# Fitting an antibody to a helix-hairpin-helix protein

A surface rich in alanine and glycine gives an antibody few side chains to grip and leaves backbone within reach. This site on a helix-hairpin-helix domain-containing protein from Actinomycetes mixed such residues with larger nonpolar and charged ones. The chemical problem was to cover the greasy parts without leaving polar groups buried and unpaired.

All structures and binding outcomes here were computed from models of the complex, and none was measured.

Target sequence: MSTSPTSSTSPTSLNELPRIGAPASRGLGAAGFTTLRQLAGVPRQDLAQLHGVGPKALDIIEAALSEHGLSLK

Starting antibody Fv: VH: QITLKESGPTLVKPTQTLTLTCTVSGFSTSQYLIHWIRQPPGKALEWLGVIFIIGITRYNAAFMSRLTITKDNSKNQVVLTMNNMDPVDTATYYCARAIATKQHFDYWGQGTLVTVSS VL: DIQMTQSPSSLSASVGDRVTITCKASQDIEKIVAWYQQKPGKAPKLLIYDASTLNTGVPDRFSGSGYGTDFTFTISSLQPEDIATYFCQQNFLLPVTFGQGTKLEIK

Predicted complex (target, then binder):
Amino acid sequence: MSTSPTSSTSPTSLNELPRIGAPASRGLGAAGFTTLRQLAGVPRQDLAQLHGVGPKALDIIEAALSEHGLSLK
Amino acid sequence: QITLKESGPTLVKPTQTLTLTCTVSGFSTSQYLIHWIRQPPGKALEWLGVIFIIGITRYNAAFMSRLTITKDNSKNQVVLTMNNMDPVDTATYYCARAIATKQHFDYWGQGTLVTVSS
Amino acid sequence: DIQMTQSPSSLSASVGDRVTITCKASQDIEKIVAWYQQKPGKAPKLLIYDASTLNTGVPDRFSGSGYGTDFTFTISSLQPEDIATYFCQQNFLLPVTFGQGTKLEIK
């Protein structure tokens, strides 16, 4: 693990999405993704095609997944 | 009334492609996830895959090389295509729905038995 | 993949008996467990989700409990119409996996 997590915050629950902005949350929700757990193993490039879901949101998602030993694909 | 119904051939020869259609009523495939699950005679349920609301798919690794799930929201239909069928693929095939915020299958189709034999 | 190990594989009980079936997950899945009833030739019917929440229209003789890896399904007083196979299921992480089932019979 080469990145430092934010020391003042708890890991995002697998039952929710991390804070990624309203457009990204709406884009994921429209595709049927409402929890971090649902994103495990999903190809990053598929998510990148969703409206409102940009590289910053995907980086936050990947970091949140990594705190649980998970990742995008 | 919420319903799902699987339709397609009940007899398929080895090496042929199976195509099954799940037609839903009482809800929209634009708002719910549809999963495909099968059950070989006398055996446990096996999950095949899911299509998410906007069309992203996830497949069981054991089947992903020969499995495709697509949907047509205007027809409220989800289609399973499974290539290179083998007698071991003989099973009852179900479609089932899940609400995006829930992790269980609240409604199932009646299932269709697909027999793979010469 | 998360394995769901269900026991027993079969069970014979009398009407009125308390019946208990267990599932053990190969890793912590919190409470993301559902229980299904399946009668011969029929699709599974959802009884319980989130380990302990009774699905609408399901009689309250059915119950569930557990958190983490160990989950229990109970029929408080077995009725003749409860003859079926029962399955646990997790969807904490894909792929969705099921227990192998418990065939319940009346003796």
């Amino acid at each position: 693990m080469s990145t430092s997590p934010t020391s003042s915050t708890s890991p995002t629950s697998l039952n929710e999405l991390p804070r990624i902005g309203a457009p990204a949350s709406r884009g994921l929700g429209a595709a049927g993704f409402t929890t971090l757990r649902q994103l495990a193993g999903v190809p990053r490039q598929d998510l990148a095609q969703l409206h409102g879901v940009g590289p910053k949101a995907l980086d936050i998602i990947e970091a949140a997944l990594s705190e649980h030993g998970l990742s995008l694909k | 009334q919420i319903t799902l119904k699987e339709s397609g051939p009940t007899l398929v020869k080895p090496t042929q492609t199976l195509t099954l259609t799940c037609t839903v009523s009482g809800f929209s495939t634009s708002q719910y996830l549809i999963h495909w699950i099968r059950q070989p005679p006398g055996k446990a349920l096996e999950w095949l895959g899911v299509i998410f609301i906007i069309g992203i798919t996830r497949y069981n690794a054991a089947f992903m090389s020969r499995l495709t799930i697509t949907k047509d929201n205007s027809k409220n239909q989800v289609v399973l295509t499974m290539n290179n069928m083998d007698p071991v693929d003989t099973a009852t095939y179900y479609c089932a729905r899940a609400i995006a915020t829930k992790q269980h299958f609240d409604y199932w189709g009646q299932g269709t038995l697909v027999t793979v034999s010469s | 993949d998360i394995q769901m190990t269900q026991s027993p594989s079969s069970l014979s009980a009398s009407v009125g008996d308390r019946v208990t079936i267990t599932c053990k997950a190969s890793q912590d899945i919190e409470k993301i467990v559902a229980w299904y009833q399946q009668k011969p030739g029929k699709a599974p019917k959802l009884l319980i989700y989130d380990a302990s929440t009774l699905n609408t229209g399901v009689p309250d003789r059915f119950s569930g409990s557990g958190y983490g890896t160990d989950f229990t399904f109970t029929i408080s007083s077995l009725q003749p119409e409860d003859i079926a196979t029962y399955f646990c299921q997790q969807n904490f992480l894909l792929p969705v996996t099921f227990g192998q089932g418990t065939k319940l019979e009346i003796k």

Antibody residues are marked HC (heavy chain) or LC (light chain), and numbering is sequential along each chain. Each variant was made from, and compared with, the reference, meaning the best design up to that point.

## CDR-H2 across the target's helices and loops

HC Arg58Lys greatly reduced predicted binding. The arginine had hydrogen-bonded to the backbone of target Ala40 and lain against target Gly41 and Val42, whereas the lysine variant could not be placed reliably on the target. Keeping a positive charge was evidently not enough, and the starting design remained the reference.

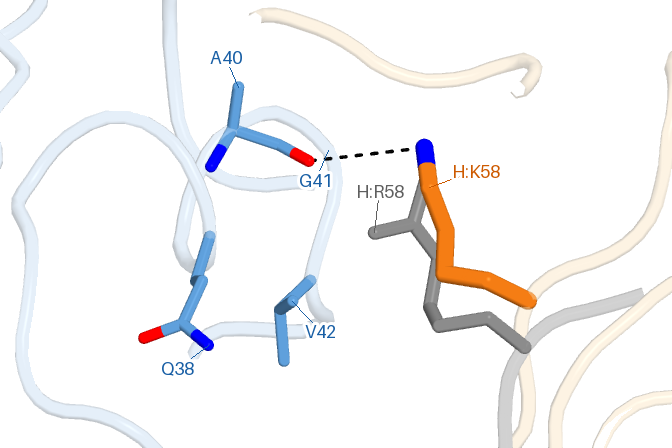
HC Arg58Lys near target Ala40, Gly41 and Val42, with the old side chain in gray, the new one in orange and target residues in blue. Dashes in these pictures mark polar contacts in a single prediction; the description keeps to bonds found in a majority of the models.

HC Phe52Ala/Ile53Thr was a poorer predicted binder and was set aside. HC Phe52 had covered target Gly32 and Phe33, while HC Ile53 had touched target Ala31 and Gly32 and shared a backbone hydrogen bond with that alanine. No dependable pose emerged for the variant. Lost nonpolar surface was a plausible cause, though neither mutation could be blamed alone.

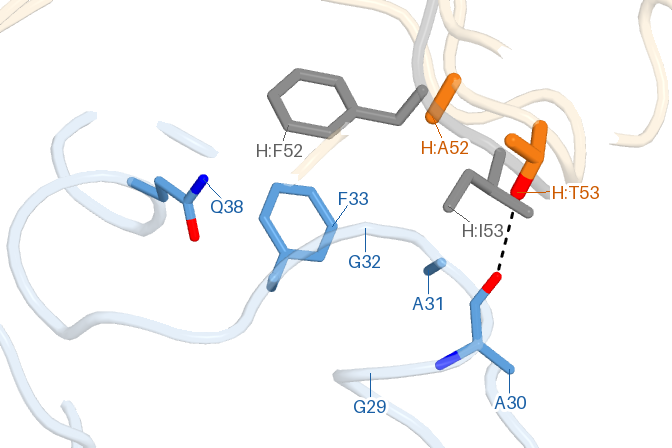
HC Phe52Ala/Ile53Thr beside target Ala31, Gly32 and Phe33.

HC Ile56Asn was predicted to weaken binding sharply and was dropped. Isoleucine had rested against target Phe33 and Asp46. The new complex was too uncertain to interpret, but a polar amide, which is costly to remove from water, was probably a poor partner for the phenylalanine ring.

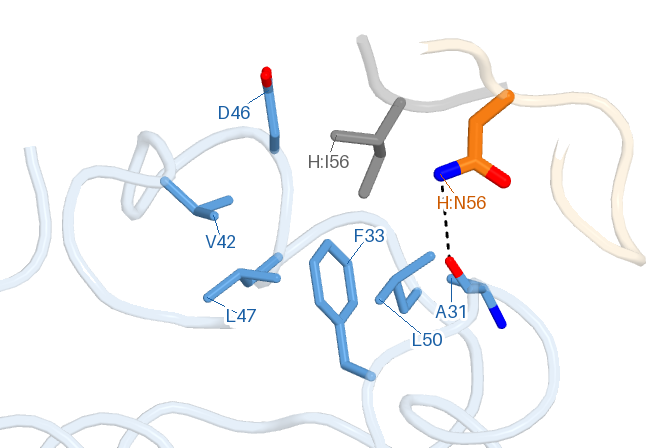
HC Ile56Asn among target Phe33, Asp46 and Leu50.

## CDR-L1 beside target Arg37

With LC Ile32Ala, predicted binding was greatly reduced, so isoleucine stayed. It had only grazed target Arg37, and the variant gave no trustworthy pose. So slight a contact did not explain the loss; the larger side chain may have helped to support the neighboring antibody loops.

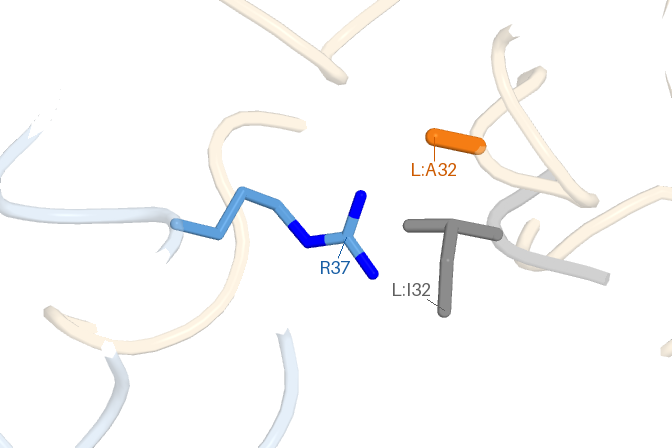
LC Ile32Ala near target Arg37.

## The CDR-H2 tip and the alanine-rich helix

HC Ile54Leu greatly improved predicted binding and became the reference. Isoleucine had touched target Ala31 and Leu50, whereas leucine lay against target Ala30 and Ala31. These isomers differ in shape, with leucine branching farther from the backbone, which may have let it settle more closely over the small alanine side chains.

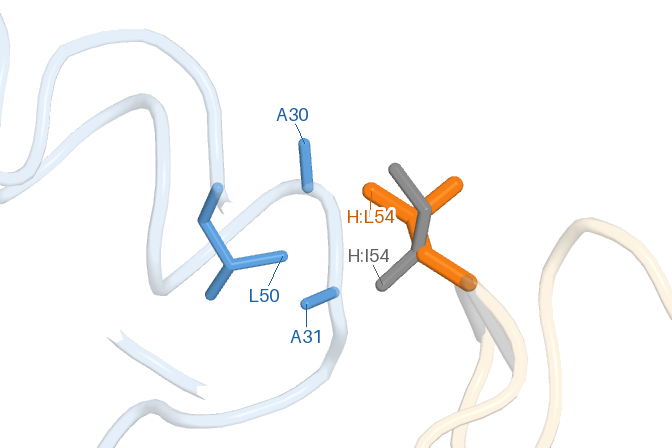
HC Ile54Leu with target Ala30, Ala31 and Leu50.

HC Leu54Pro/Ile56Val was expected to be a much weaker binder and was not kept. In the reference, HC Leu54 covered target Ala30 and Ala31, and HC Ile56 met target Phe33, Asp46 and Leu50. The variant's placement was unresolved. Proline restricts the backbone and valine shortens the side chain, so either mutation, or both, could have spoiled the fit.

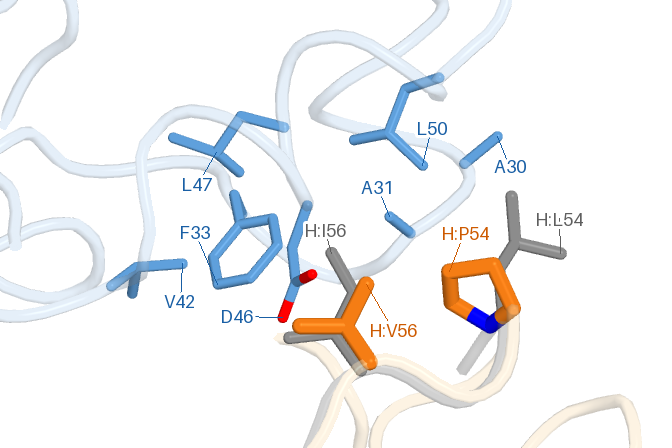
HC Leu54Pro/Ile56Val facing target Ala30, Ala31, Phe33, Asp46 and Leu50.

HC Ile53Leu was a better predicted binder and was carried forward. Both residues touched target Ala31 and Gly32, and both made the backbone-to-backbone hydrogen bond with target Ala31. The contacts therefore did not explain the gain, although a subtle improvement in fit was possible.

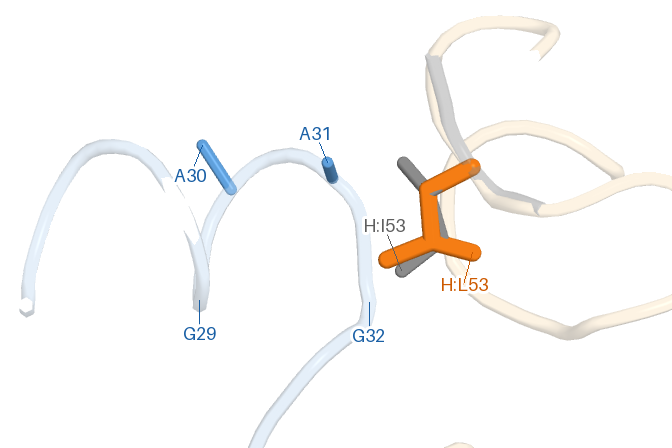
HC Ile53Leu alongside target Ala30, Ala31 and Gly32.

HC Phe52Tyr/Ala98Gln was predicted to strengthen binding, and both mutations entered the reference. Tyrosine kept an aromatic ring against target Phe33 but lacked the earlier contact with target Gly32. HC position 98, in CDR-H3, had no persistent contact with the target as either alanine or glutamine. These contacts offered no clear reason for the gain, and the credit could not be divided between the mutations.

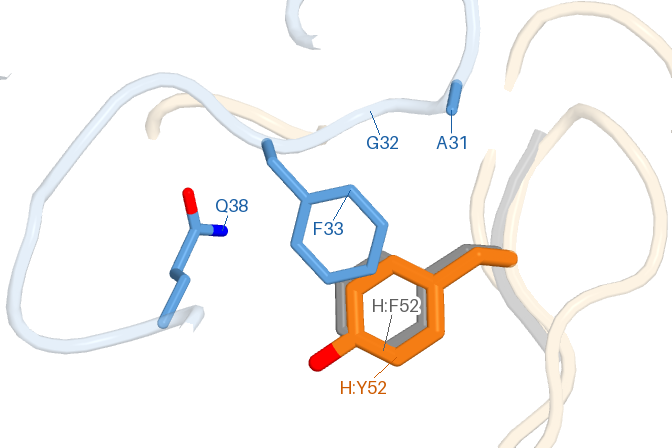
HC Phe52Tyr next to target Gly32 and Phe33.

## Nonpolar contacts in CDR-L3 and CDR-H2

LC Leu93Val was a far poorer predicted binder, leaving the reference as it was. Leucine in this CDR-L3 position had spanned target Arg37 and Leu70, but valine touched only the arginine. Although still hydrophobic, valine is a carbon shorter, and it apparently lacked the reach to meet the target leucine.

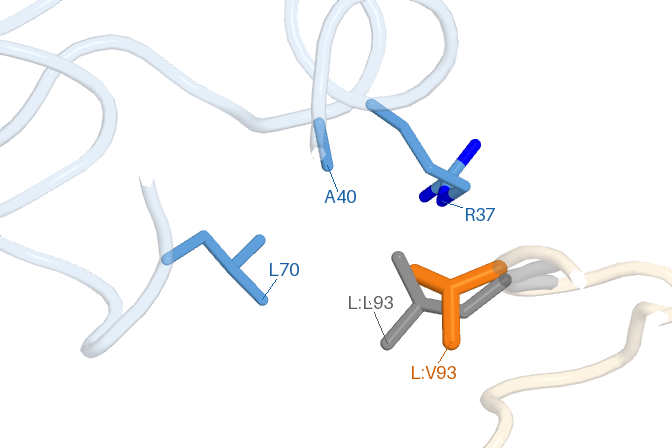
LC Leu93Val with target Arg37, Ala40 and Leu70.

HC Ile56Tyr greatly reduced predicted binding and was rejected. Tyrosine still touched target Phe33 and Asp46 and added a hydrogen bond to the aspartate, but it exchanged target Leu50 for Val42. Elsewhere, HC Tyr52 gained contact with target Gly32, HC Arg58 stopped resting against target Gly41, and the backbone hydrogen bond of HC Ala100 moved from target Gln38 to Thr34. The bulky ring seemed to have shifted the interface at a cost that its hydrogen bond did not repay.

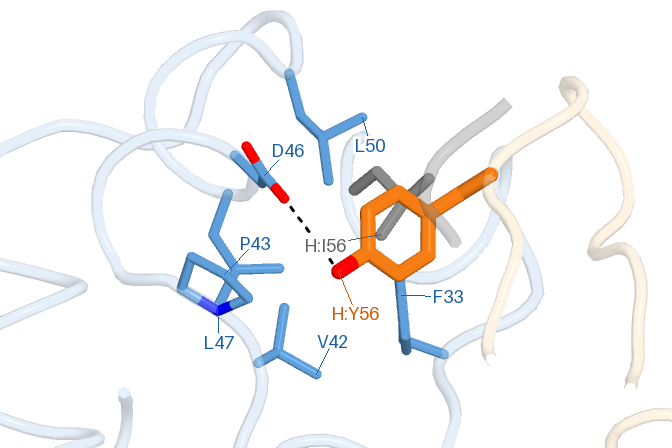
HC Ile56Tyr among target Phe33, Val42, Asp46 and Leu50.

HC Ile56Met was expected to be a weaker binder, so isoleucine was retained. Methionine preserved the contacts with target Phe33, Asp46 and Leu50 and also reached target Leu47. Touching more of the target was thus no guarantee of improvement. A flexible, unbranched chain may have cost more to hold in place than compact isoleucine.

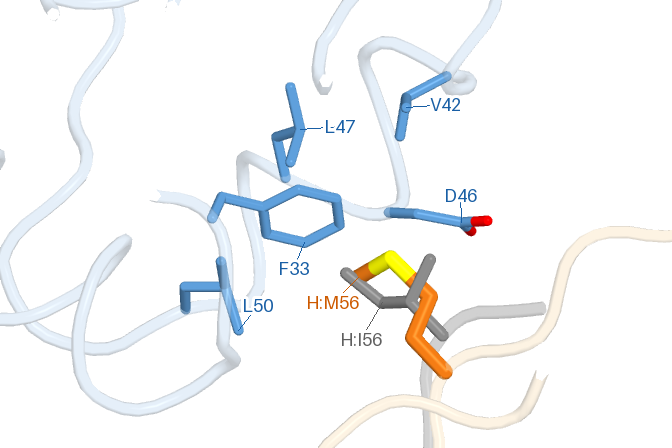
HC Ile56Met near target Phe33, Asp46, Leu47 and Leu50.

LC Phe92Asp was predicted to weaken binding severely and was discarded. Phenylalanine had lain against target Leu14 and Arg37, with a backbone hydrogen bond to the arginine. Aspartate kept those interactions with the arginine and added a salt bridge to it, but lost target Leu14. The ion pair probably could not make up for the missing nonpolar surface and the cost of stripping water from a carboxylate.

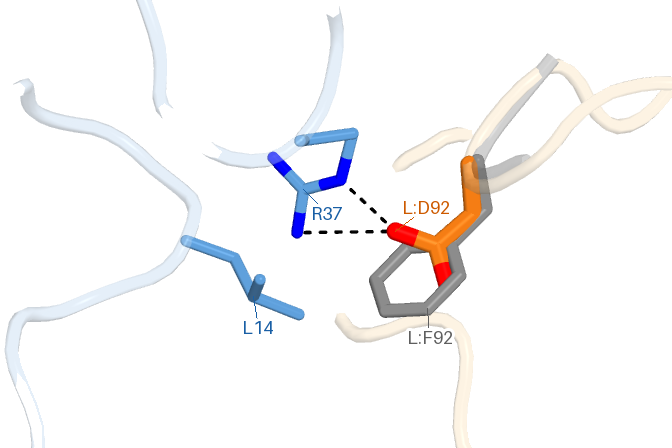
LC Phe92Asp beside target Leu14 and Arg37.

## Loop positions away from the contact surface

LC Val96Ala left predicted binding essentially unchanged and was not adopted. Neither residue at this CDR-L3 position made lasting contact with the target, and the loop appeared to tolerate the smaller side chain.

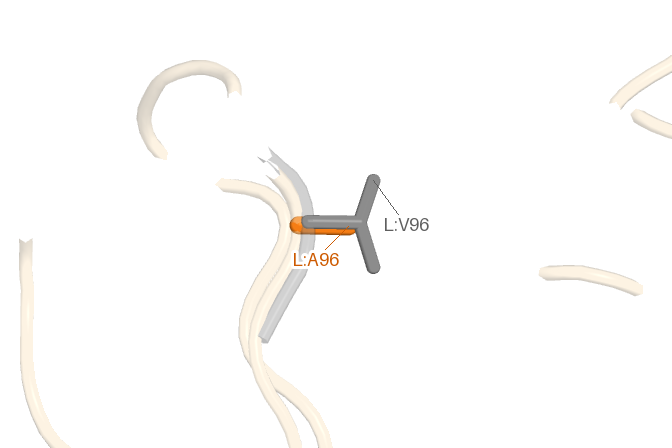
LC Val96Ala, with no target residue close enough to be drawn.

HC Thr29Val made no appreciable difference to predicted binding, and the reference stood. This CDR-H1 mutation replaced a hydroxyl with a methyl group while preserving the branched shape. Neither side chain engaged the target consistently, in keeping with the neutral result.

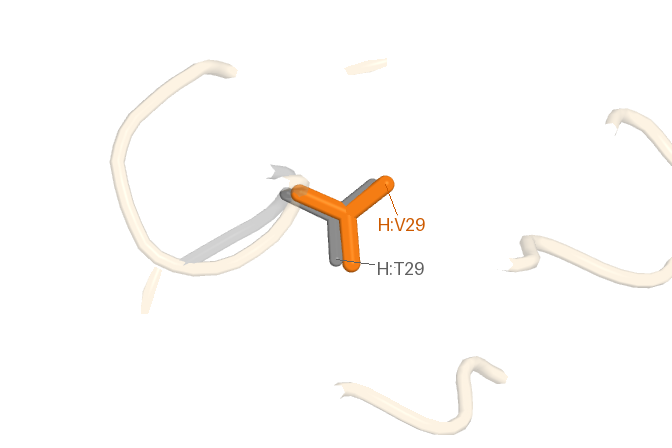
HC Thr29Val, shown without target residues because none lay near enough.

## The flank and tip of CDR-H2

With HC Arg58Leu, predicted binding was about the same, and arginine was kept. In this reference it hydrogen-bonded to the backbone of target Ala40 and Gly41 and lay against target Gly41 and Val42. Leucine retained only the valine contact, while HC Tyr52 gained contact with target Gly32. The charge and hydrogen bonds therefore seemed dispensable when a nonpolar residue took their place. Lysine, tested in an earlier background, may have brought a charge to the interface without satisfying it as arginine did.

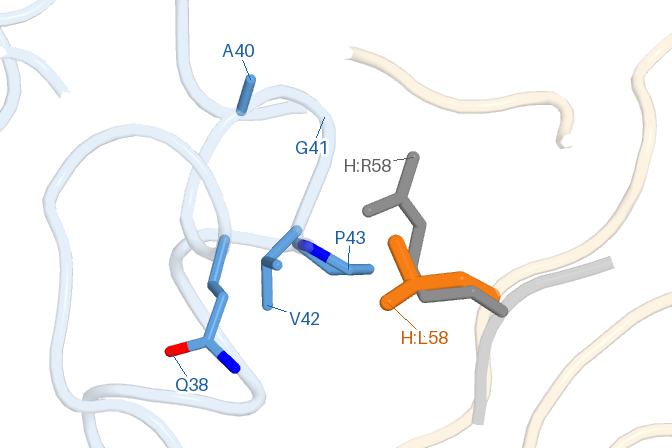
HC Arg58Leu along target Ala40, Gly41 and Val42.

HC Leu54Ile reduced predicted binding, so leucine stayed. Restoring the starting residue exchanged contact with target Ala30 for target Leu50 while keeping target Ala31. The effect was smaller than that of the forward mutation, but both comparisons suggested that this position was better used to cover the adjacent alanines.

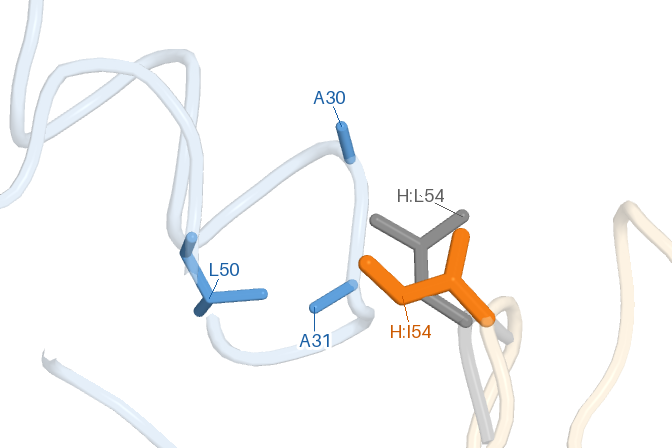
HC Leu54Ile with target Ala30, Ala31 and Leu50.

## The whole interface

The best design carried HC Phe52Tyr/Ile53Leu/Ile54Leu/Ala98Gln and an unchanged light chain. It was a far better predicted binder than the start, and its interface was modelled with confidence.

Final sequence: VH: QITLKESGPTLVKPTQTLTLTCTVSGFSTSQYLIHWIRQPPGKALEWLGVIYLLGITRYNAAFMSRLTITKDNSKNQVVLTMNNMDPVDTATYYCARQIATKQHFDYWGQGTLVTVSS VL: DIQMTQSPSSLSASVGDRVTITCKASQDIEKIVAWYQQKPGKAPKLLIYDASTLNTGVPDRFSGSGYGTDFTFTISSLQPEDIATYFCQQNFLLPVTFGQGTKLEIK

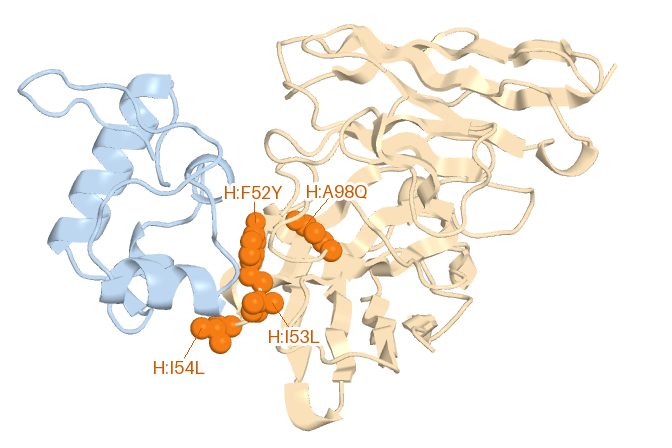
The final complex, with the target in pale blue, the antibody in pale orange and the side chains that differ from the start as orange spheres.

The predictions favored a closely fitted, largely nonpolar CDR-H2. Leucine was preferred to isoleucine at HC 53 and 54, over target Ala30 and Ala31, with a backbone hydrogen bond from HC 53 to the latter. HC 56 did best as isoleucine against target Phe33, Asp46 and Leu50. An aromatic ring at HC 52 met target Phe33, although tyrosine's advantage was seen only together with HC Gln98. HC 58 accepted arginine or leucine beside target Val42, and HC Ala100, never varied, contacted target Gly32 and Gln38.

On the light chain, the models favored substantial hydrophobic side chains around target Arg37: LC Phe92 reaching target Leu14, LC Leu93 reaching target Leu70, and LC Ile32 despite its slight contact. LC Glu30, also never varied, supplied a salt bridge to that arginine and a hydrogen bond to target Asn15.

The predictions argued against shortening LC 32 or 93, placing aspartate at LC 92 or lysine at HC 58, and making HC 56 polar, aromatic or more flexible. HC Phe52Ala/Ile53Thr and HC Leu54Pro/Ile56Val were disfavored as pairs. Where a mutation added a hydrogen bond or salt bridge at the expense of nonpolar fit, predicted binding fell.